# Binding a peroxiredoxin at a strand edge lined with arginines

An exposed β-strand offers a binder backbone hydrogen bonds, but these say little about which residues should pair. The side chains must also suit their neighbors, and here those mixed greasy surfaces with positively charged arginines. The target was a peroxiredoxin from the bacterial candidate phyla. All structures and effects on binding were computed predictions, not measurements.

Target sequence: MSGGAGVSGEAGSVPDTAPVVVLISADPRRSHRANEAMRIGLGVVAGENDVTFVLTGPGVHLLDADTDELVDGDDIARFRANLRALGIPFHVEADAIPSDADWNADRHEVVPITRERIAELVRQGRRFLAF

Starting minibinder, 63 residues: PINVEILIFVPSKEYEDELRKIKKEEGFPGIKLTVYSSEYYKGDPYSKEEIIKMFKNALSLLN

Modelled complex:
Amino acid sequence: MSGGAGVSGEAGSVPDTAPVVVLISADPRRSHRANEAMRIGLGVVAGENDVTFVLTGPGVHLLDADTDELVDGDDIARFRANLRALGIPFHVEADAIPSDADWNADRHEVVPITRERIAELVRQGRRFLAF
Amino acid sequence: PINVEILIFVPSKEYEDELRKIKKEEGFPGIKLTVYSSEYYKGDPYSKEEIIKMFKNALSLLN
Repeated sequence: MSGGAGVSGEAGSVPDTAPVVVLISADPRRSHRANEAMRIGLGVVAGENDVTFVLTGPGVHLLDADTDELVDGDDIARFRANLRALGIPFHVEADAIPSDADWNADRHEVVPITRERIAELVRQGRRFLAF
Repeated sequence: PINVEILIFVPSKEYEDELRKIKKEEGFPGIKLTVYSSEYYKGDPYSKEEIIKMFKNALSLLN
């Protein structure tokens, strides 16, 4: 009874600023949606909210080293550098990771995850931005 | 029950009715759909069909 008070107190109850999942599936080689996702996601970080960036399918090309081949590549390079400086990793669908040596040659922090784990992150996040 | 808000970004409000129809047909009553429209996306080469596919793929993660 008294020993359970801390447990029953729901230590820190679910915060009003529940984590935001930014899912990036759009191909940055053809579309500015992935860059926009980073811009919005960084805005969420600046608001001191927890953010999880998830790259799926062709969205994984956000980490291509040759940013000149990406739509708005200069902005992408800048946003990636900002995330690196903040110690924020990319969660990347493991099955979508290219075998190309150029992919992530800049060595941004990557957490490989399965589609099942992505589903869990989305459910836990409560808010989910799809690009 | 799933209590997730999905935010999706589209070139115009005309996308909203179709996205809401898809949400209804897929049977996800616990999902809240927020549709942001902006002219920023008008130059994007993703077609309406590709955006719908993206939305359906996102919904599939909630199964």

Initially, the binder's first strand paired with the target strand around F128. A binder loop carrying Y40, Y41 and Y46 lay against the target's R30 to E36 region, and the binder's second helix reached target R115 and V122.

## The paired strand and its flanks

The first candidate replaced E with D at position 5, and its binding was predicted to be worse than that of the starting design. Binder E5 had formed a salt bridge with target R127 and backbone hydrogen bonds with R126 and F128. The shorter aspartate lost the bridge and the R126 bond, suggesting that reach mattered in this pose.

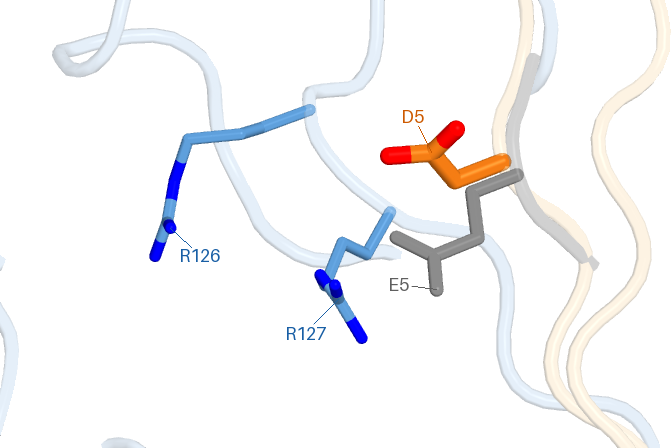
E to D at position 5 near target R126 and R127, with the old side chain gray, the new one orange and target residues blue. Dashes in these pictures mark polar contacts in a single prediction; some don't hold up in repeat predictions, and the text doesn't count them.

The next candidate combined E to L at position 5, L to I at 7, I to E at 8 and Y to W at 46. It was predicted to underperform the running best by a wide margin. Binder E5 and L7 had held the target strand, and Y46 the loop around target A26. The model found no reliable placement for the variant, so no individual replacement could be blamed.

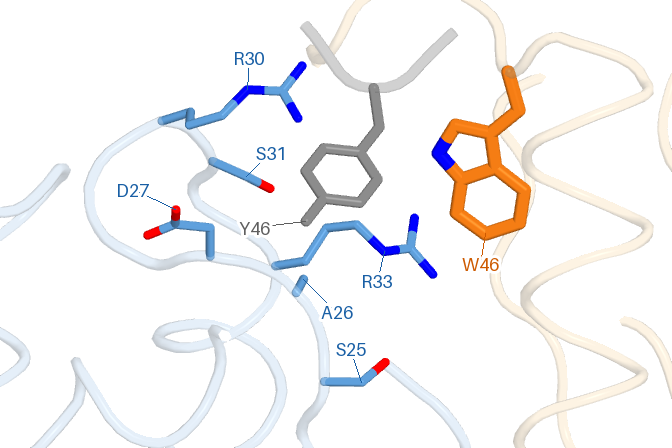
Y to W at position 46, laid onto the earlier pose near target A26, D27, R30 and R33.

With I to E at position 6, the modelled grip tightened, and this candidate became the running best. Binder I6 had simply rested against target F128. The glutamate made backbone bonds with target R126 and F128 and a salt bridge with R127, the very roles previously held by binder E5. The strand had apparently slipped by one residue, changing its register. Binder N3 also gained contacts with target R123 and Q124.

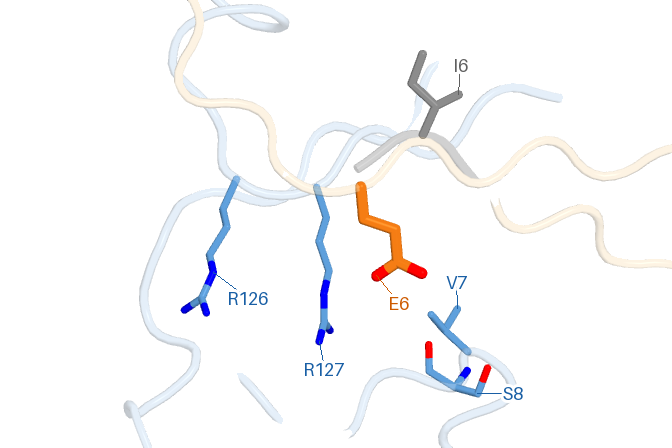
I to E at position 6 near target R126 and R127, with the old binder laid onto the new pose.

Applied together, E to K at position 5, V to A at 10, I to M at 51 and L to I at 62 were predicted to be neutral and were not kept. Binder K5 retained the backbone bond to target R126 but lost the salt bridge that E5 now made there. Binder A10 lost a backbone bond to target A130, M51 settled against target R33, and I62 still met F128. Gains and losses may have cancelled.

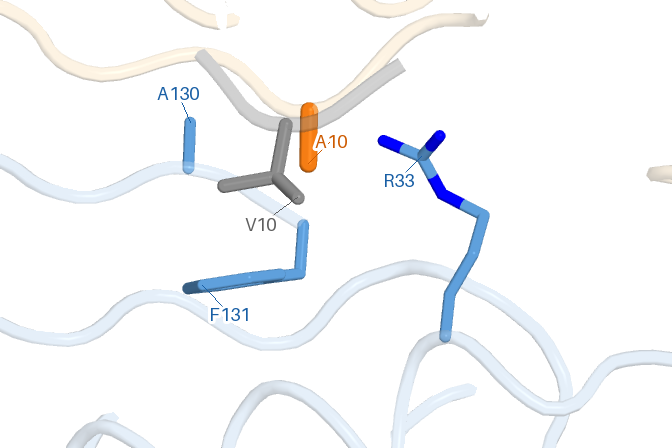
V to A at position 10 beside target R33, A130 and F131.

After E to K at position 50 and L to A at 62, predicted binding was far worse, with no dependable pose. Binder E50 had paired with target R30, and L62 had covered target F128. Lysine would face a like charge and alanine would offer less nonpolar surface, so either could have contributed.

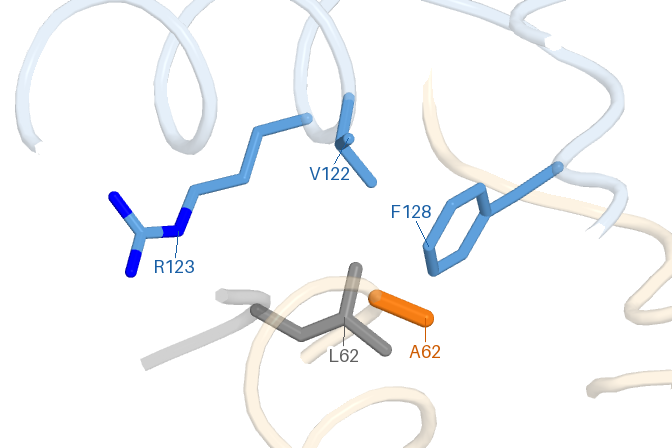
L to A at position 62 near target V122, R123 and F128.

The pair V to G at position 10 and P to A at 11 was predicted to outperform the running best and was carried forward. Binder G10 gave up the valine's contact with target F131 but kept the backbone bonds to R33 and A130. Position 11 only grazed target R33 before and after. Elsewhere, binder Y36 gained a hydrogen bond to target E36, while binder Y40 and Y41 gained contacts with target H32 and R33, respectively. A more flexible strand end may have let these tyrosines settle.

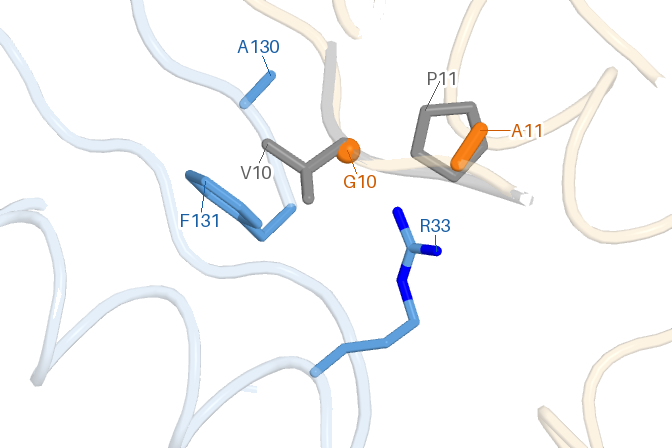
V to G at position 10 and P to A at 11, near target R33, A130 and F131.

## The tyrosine loop and the amino terminus

With L to Q at position 7 and Y to L at 41, the modelled grip loosened sharply and no trustworthy pose remained. Binder L7 had lain against target F128, and Y41 against target H32 and R33. Making the former polar and removing the latter's ring plausibly weakened both patches.

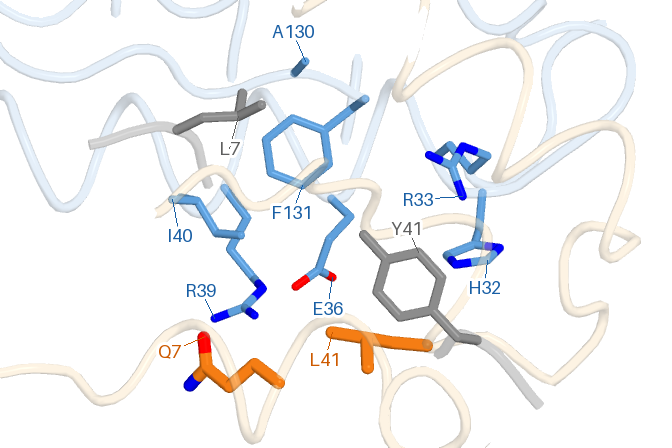
Y to L at position 41 and L to Q at 7, laid onto the earlier pose near target H32, R33 and A130.

The combination of V to W at position 4, F to I at 9, P to L at 45 and Y to F at 46 was predicted to be highly detrimental. Binder V4 had contacted target R123, F9 had met A130, and P45 and Y46 had fitted against the target's R30 loop. Phenylalanine lacks the hydroxyl that probably bonded to the backbone of target D27, but without a reliable pose the cause stayed open.

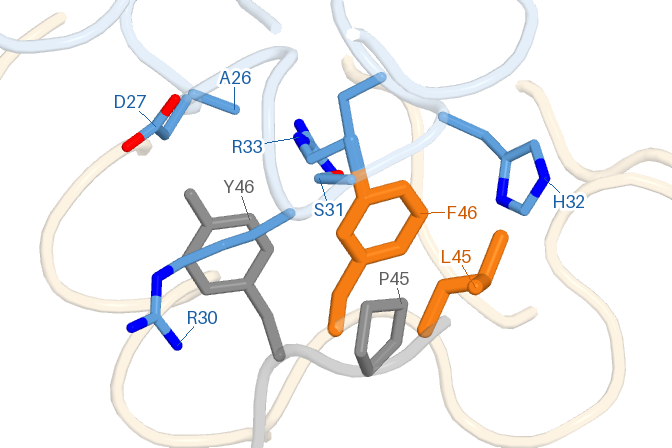
Y to F at position 46 and P to L at 45, near target D27, R30 and S31.

After I to T at position 2, E to K at 14, R to K at 20 and L to F at 33, binding was predicted to be better, and all four entered the running best. Only position 2 lay steadily against the target. Threonine preserved the contact with target R123 and added a hydrogen bond to its backbone, as a small hydroxyl side chain can. Binder S38, N57 and L61 gained contacts with target E36, R115 and V122, respectively. The remote replacements might also have helped, so threonine could not take sole credit.

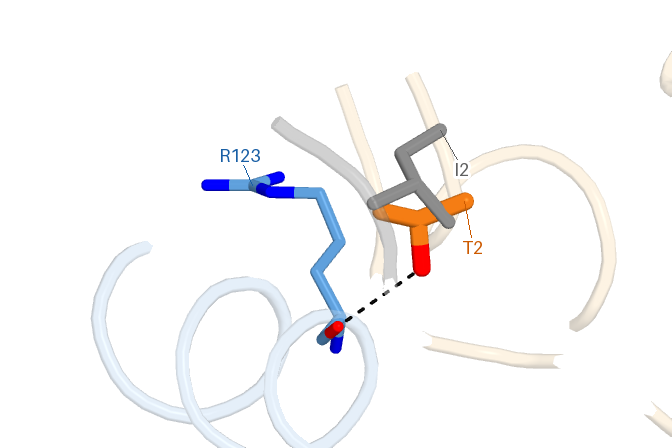
I to T at position 2 beside target R123.

A candidate with L to F at position 7, S to P at 38, Y to F at 40 and A to G at 58 was predicted to underperform the running best. Binder F7 still met target F128, but G58 scarcely reached it. Binder P38 lost the serine's hydrogen bond to target E36, and F40 touched target H32 and E36 without the earlier backbone bond to H32. These small losses probably added up.

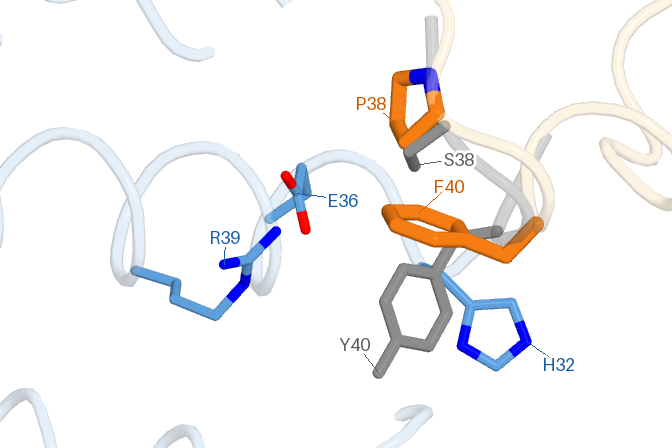
Y to F at position 40 and S to P at 38, near target H32, E36 and R39.

With Y to W at position 46 and E to M at 50, the modelled grip loosened greatly. Binder Y46 had nestled among target A26, R30, S31 and R33 while bonding to the D27 backbone. Tryptophan kept only the R33 contact, perhaps fitting the pocket poorly, and uncharged methionine lost the salt bridge to target R30.

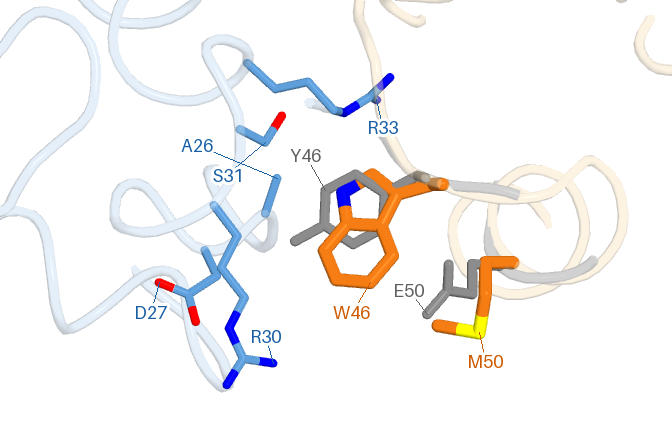
Y to W at position 46 and E to M at 50, near target A26, D27, R30 and R33.

## The strand edge and the neighboring helix

Reverting E to I at position 6 was predicted to be strongly detrimental. Isoleucine returned to target F128, the salt bridge to R127 vanished, and the pose shifted. Binder E5 and L7 again bonded to the backbone of target F128, while T2 and N3 lost their bonds to target R123. This single replacement supported the inference that E6 set the register.

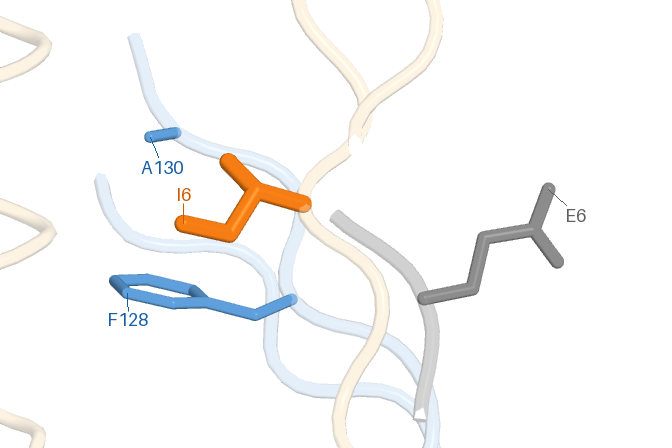
E to I at position 6 near target F128 and A130, with the old binder laid onto the new pose.

After Y to P at position 41 and L to H at 62, predicted binding was far worse. Binder P41 lost the tyrosine's hold on target H32 and R33. The more polar histidine at binder position 62 left target F128 and merely brushed V122 and R123. Both flanks of the strand thus lost packing, though their effects could not be separated.

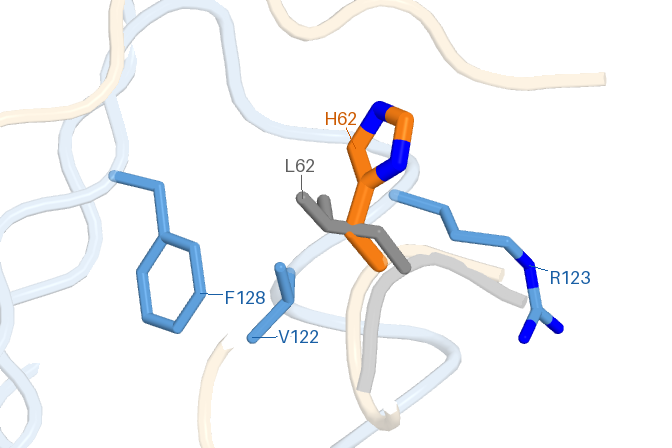
L to H at position 62 near target V122, R123 and F128.

The pair V to W at position 4 and E to D at 5 was predicted to fall far short of the running best. Binder V4 had fitted against target R123 and F128 and bonded to the G125 backbone. Tryptophan, perhaps too bulky, lay against target R126 instead, while binder D5 hardly touched that arginine, the glutamate's former partner.

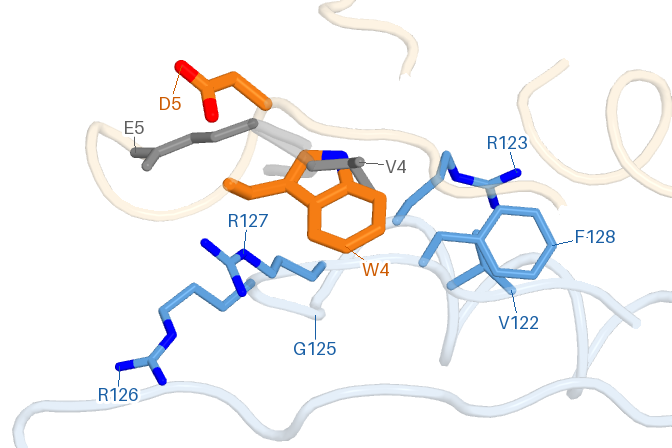
V to W at position 4 and E to D at 5, near target R123, G125, R126 and F128.

With P to T at position 1, E to D at 6, L to D at 7 and E to Y at 50, the modelled grip loosened drastically, leaving no credible pose. Binder P1 had been peripheral. The other replacements shortened the partner of target R127, put charge where leucine had met F128, and removed the partner of R30. Any of these might have hurt.

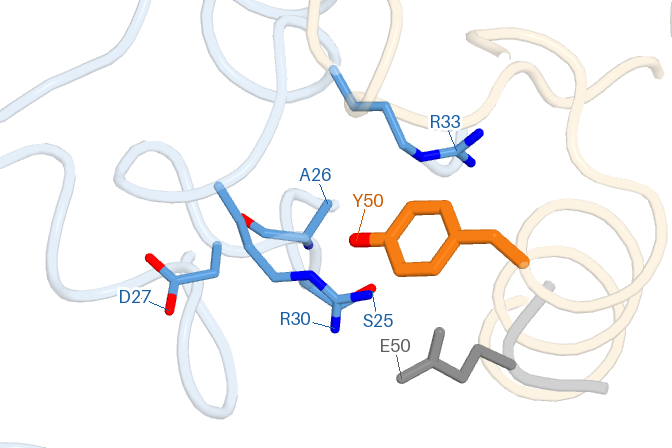
E to Y at position 50, laid onto the earlier pose near target A26, D27 and R30.

On its own, E to D at position 5 was now predicted to be neutral and was not adopted. Aspartate kept both the backbone bond and the salt bridge with target R126. The same replacement had been unfavorable in the original register, facing R127, so its cost apparently depended on its partner. This result also pointed to tryptophan as the likelier liability in the earlier pair at positions 4 and 5.

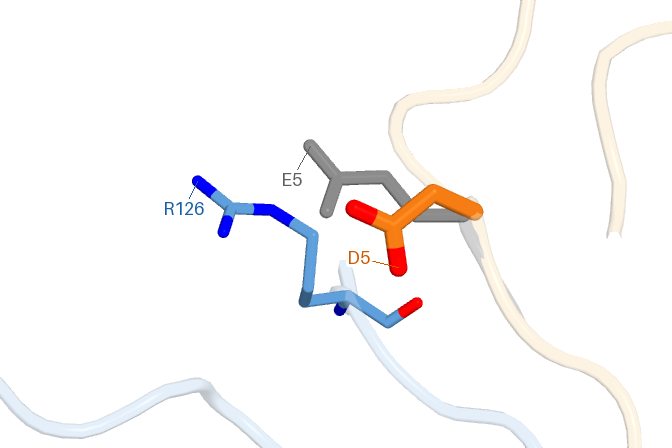
E to D at position 5 beside target R126.

After N to F at position 3, I to M at 8, F to L at 9 and N to L at 57, binding was predicted to be far worse. Binder N3 and N57 had made backbone bonds with target R123 and R115, while I8 and F9 had lined target L129 and A130. The variant could not be placed reliably, and the contacts did not explain why.

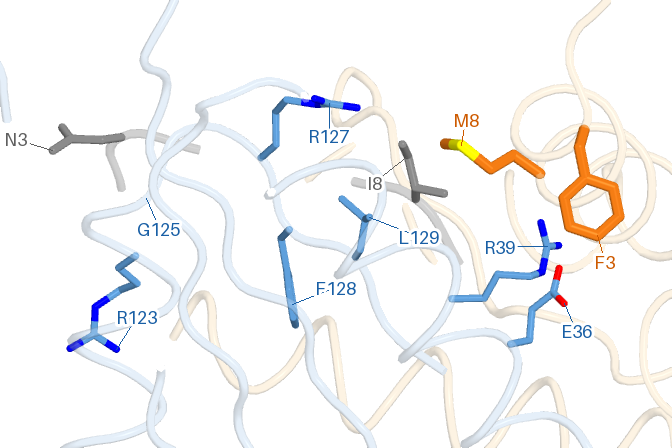
I to M at position 8 and N to F at 3, laid onto the earlier pose near target R123, F128 and L129.

The single replacement E to F at position 5 was predicted to underperform the running best severely. Phenylalanine abandoned target R126 for V122 and R123, and binder T2 and N3 lost their bonds to R123. Since lysine had been tolerated here in a combination, lost charge alone seemed an unlikely explanation. More probably, the ring displaced the binder's amino terminus.

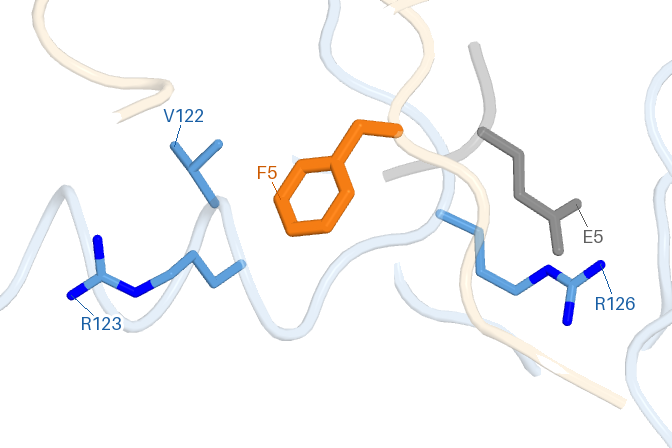
E to F at position 5 near target V122, R123 and R126.

With E to K at position 6 and Y to M at 46, the modelled grip loosened. Binder K6 preserved the backbone pairing with target R126 and F128 but touched R127 without a salt bridge. The register therefore did not strictly require an acid. Binder M46 only skimmed the tyrosine's pocket and lost the bond to target D27.

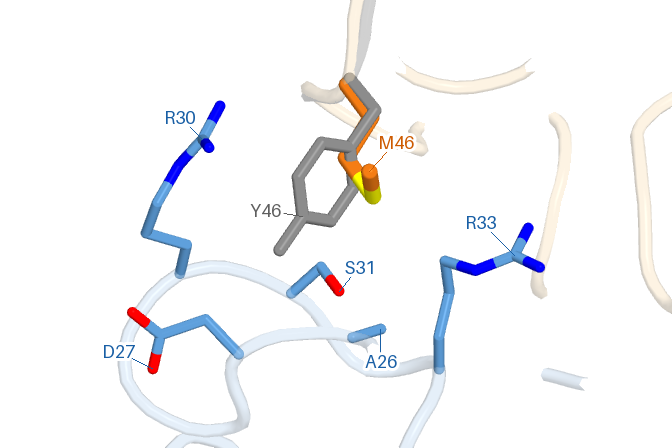
Y to M at position 46 near target A26, D27, R30 and R33.

## What this target wants from a binder

The best design was predicted to bind far better than the start, with a confidently modelled interface. It carried T2, E6, G10, A11, K14, K20 and F33.

Final sequence: PTNVEELIFGASKKYEDELKKIKKEEGFPGIKFTVYSSEYYKGDPYSKEEIIKMFKNALSLLN

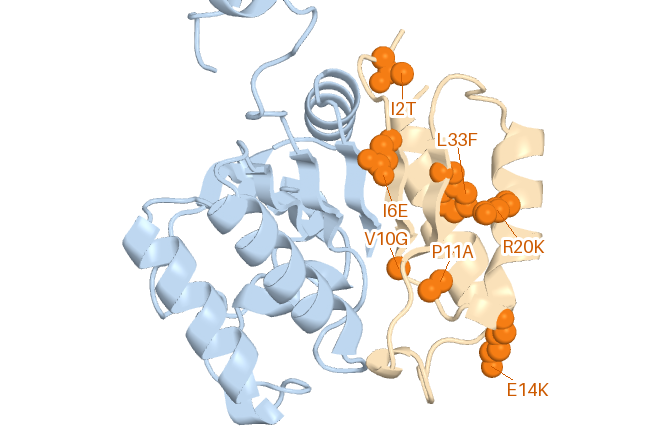
The final complex, with the target pale blue, the binder pale orange and side chains that differ from the start as orange spheres.

The predictions favored a binder strand paired with target R126 to A130, with glutamate at position 6 facing R127, the best-isolated gain. Binder position 5 accepted polar, charged side chains beside target R126. Compact nonpolar residues at binder positions 4, 7, 58 and 62 surrounded target F128, and L61 covered the neighboring target helix.

On the other flank, the predictions favored binder Y46 in the pocket by target D27, E50 opposite target R30, and Y41 against target H32 and R33. Small residues at binder positions 10 and 11 and threonine at 2 also belonged to favorable candidates. All these preferences came from combined replacements and were less certain.

The predictions argued against isoleucine at binder position 6, large rings at 4 or 5, polar side chains at 7 or 62, and giving up Y46 or the acid at 50.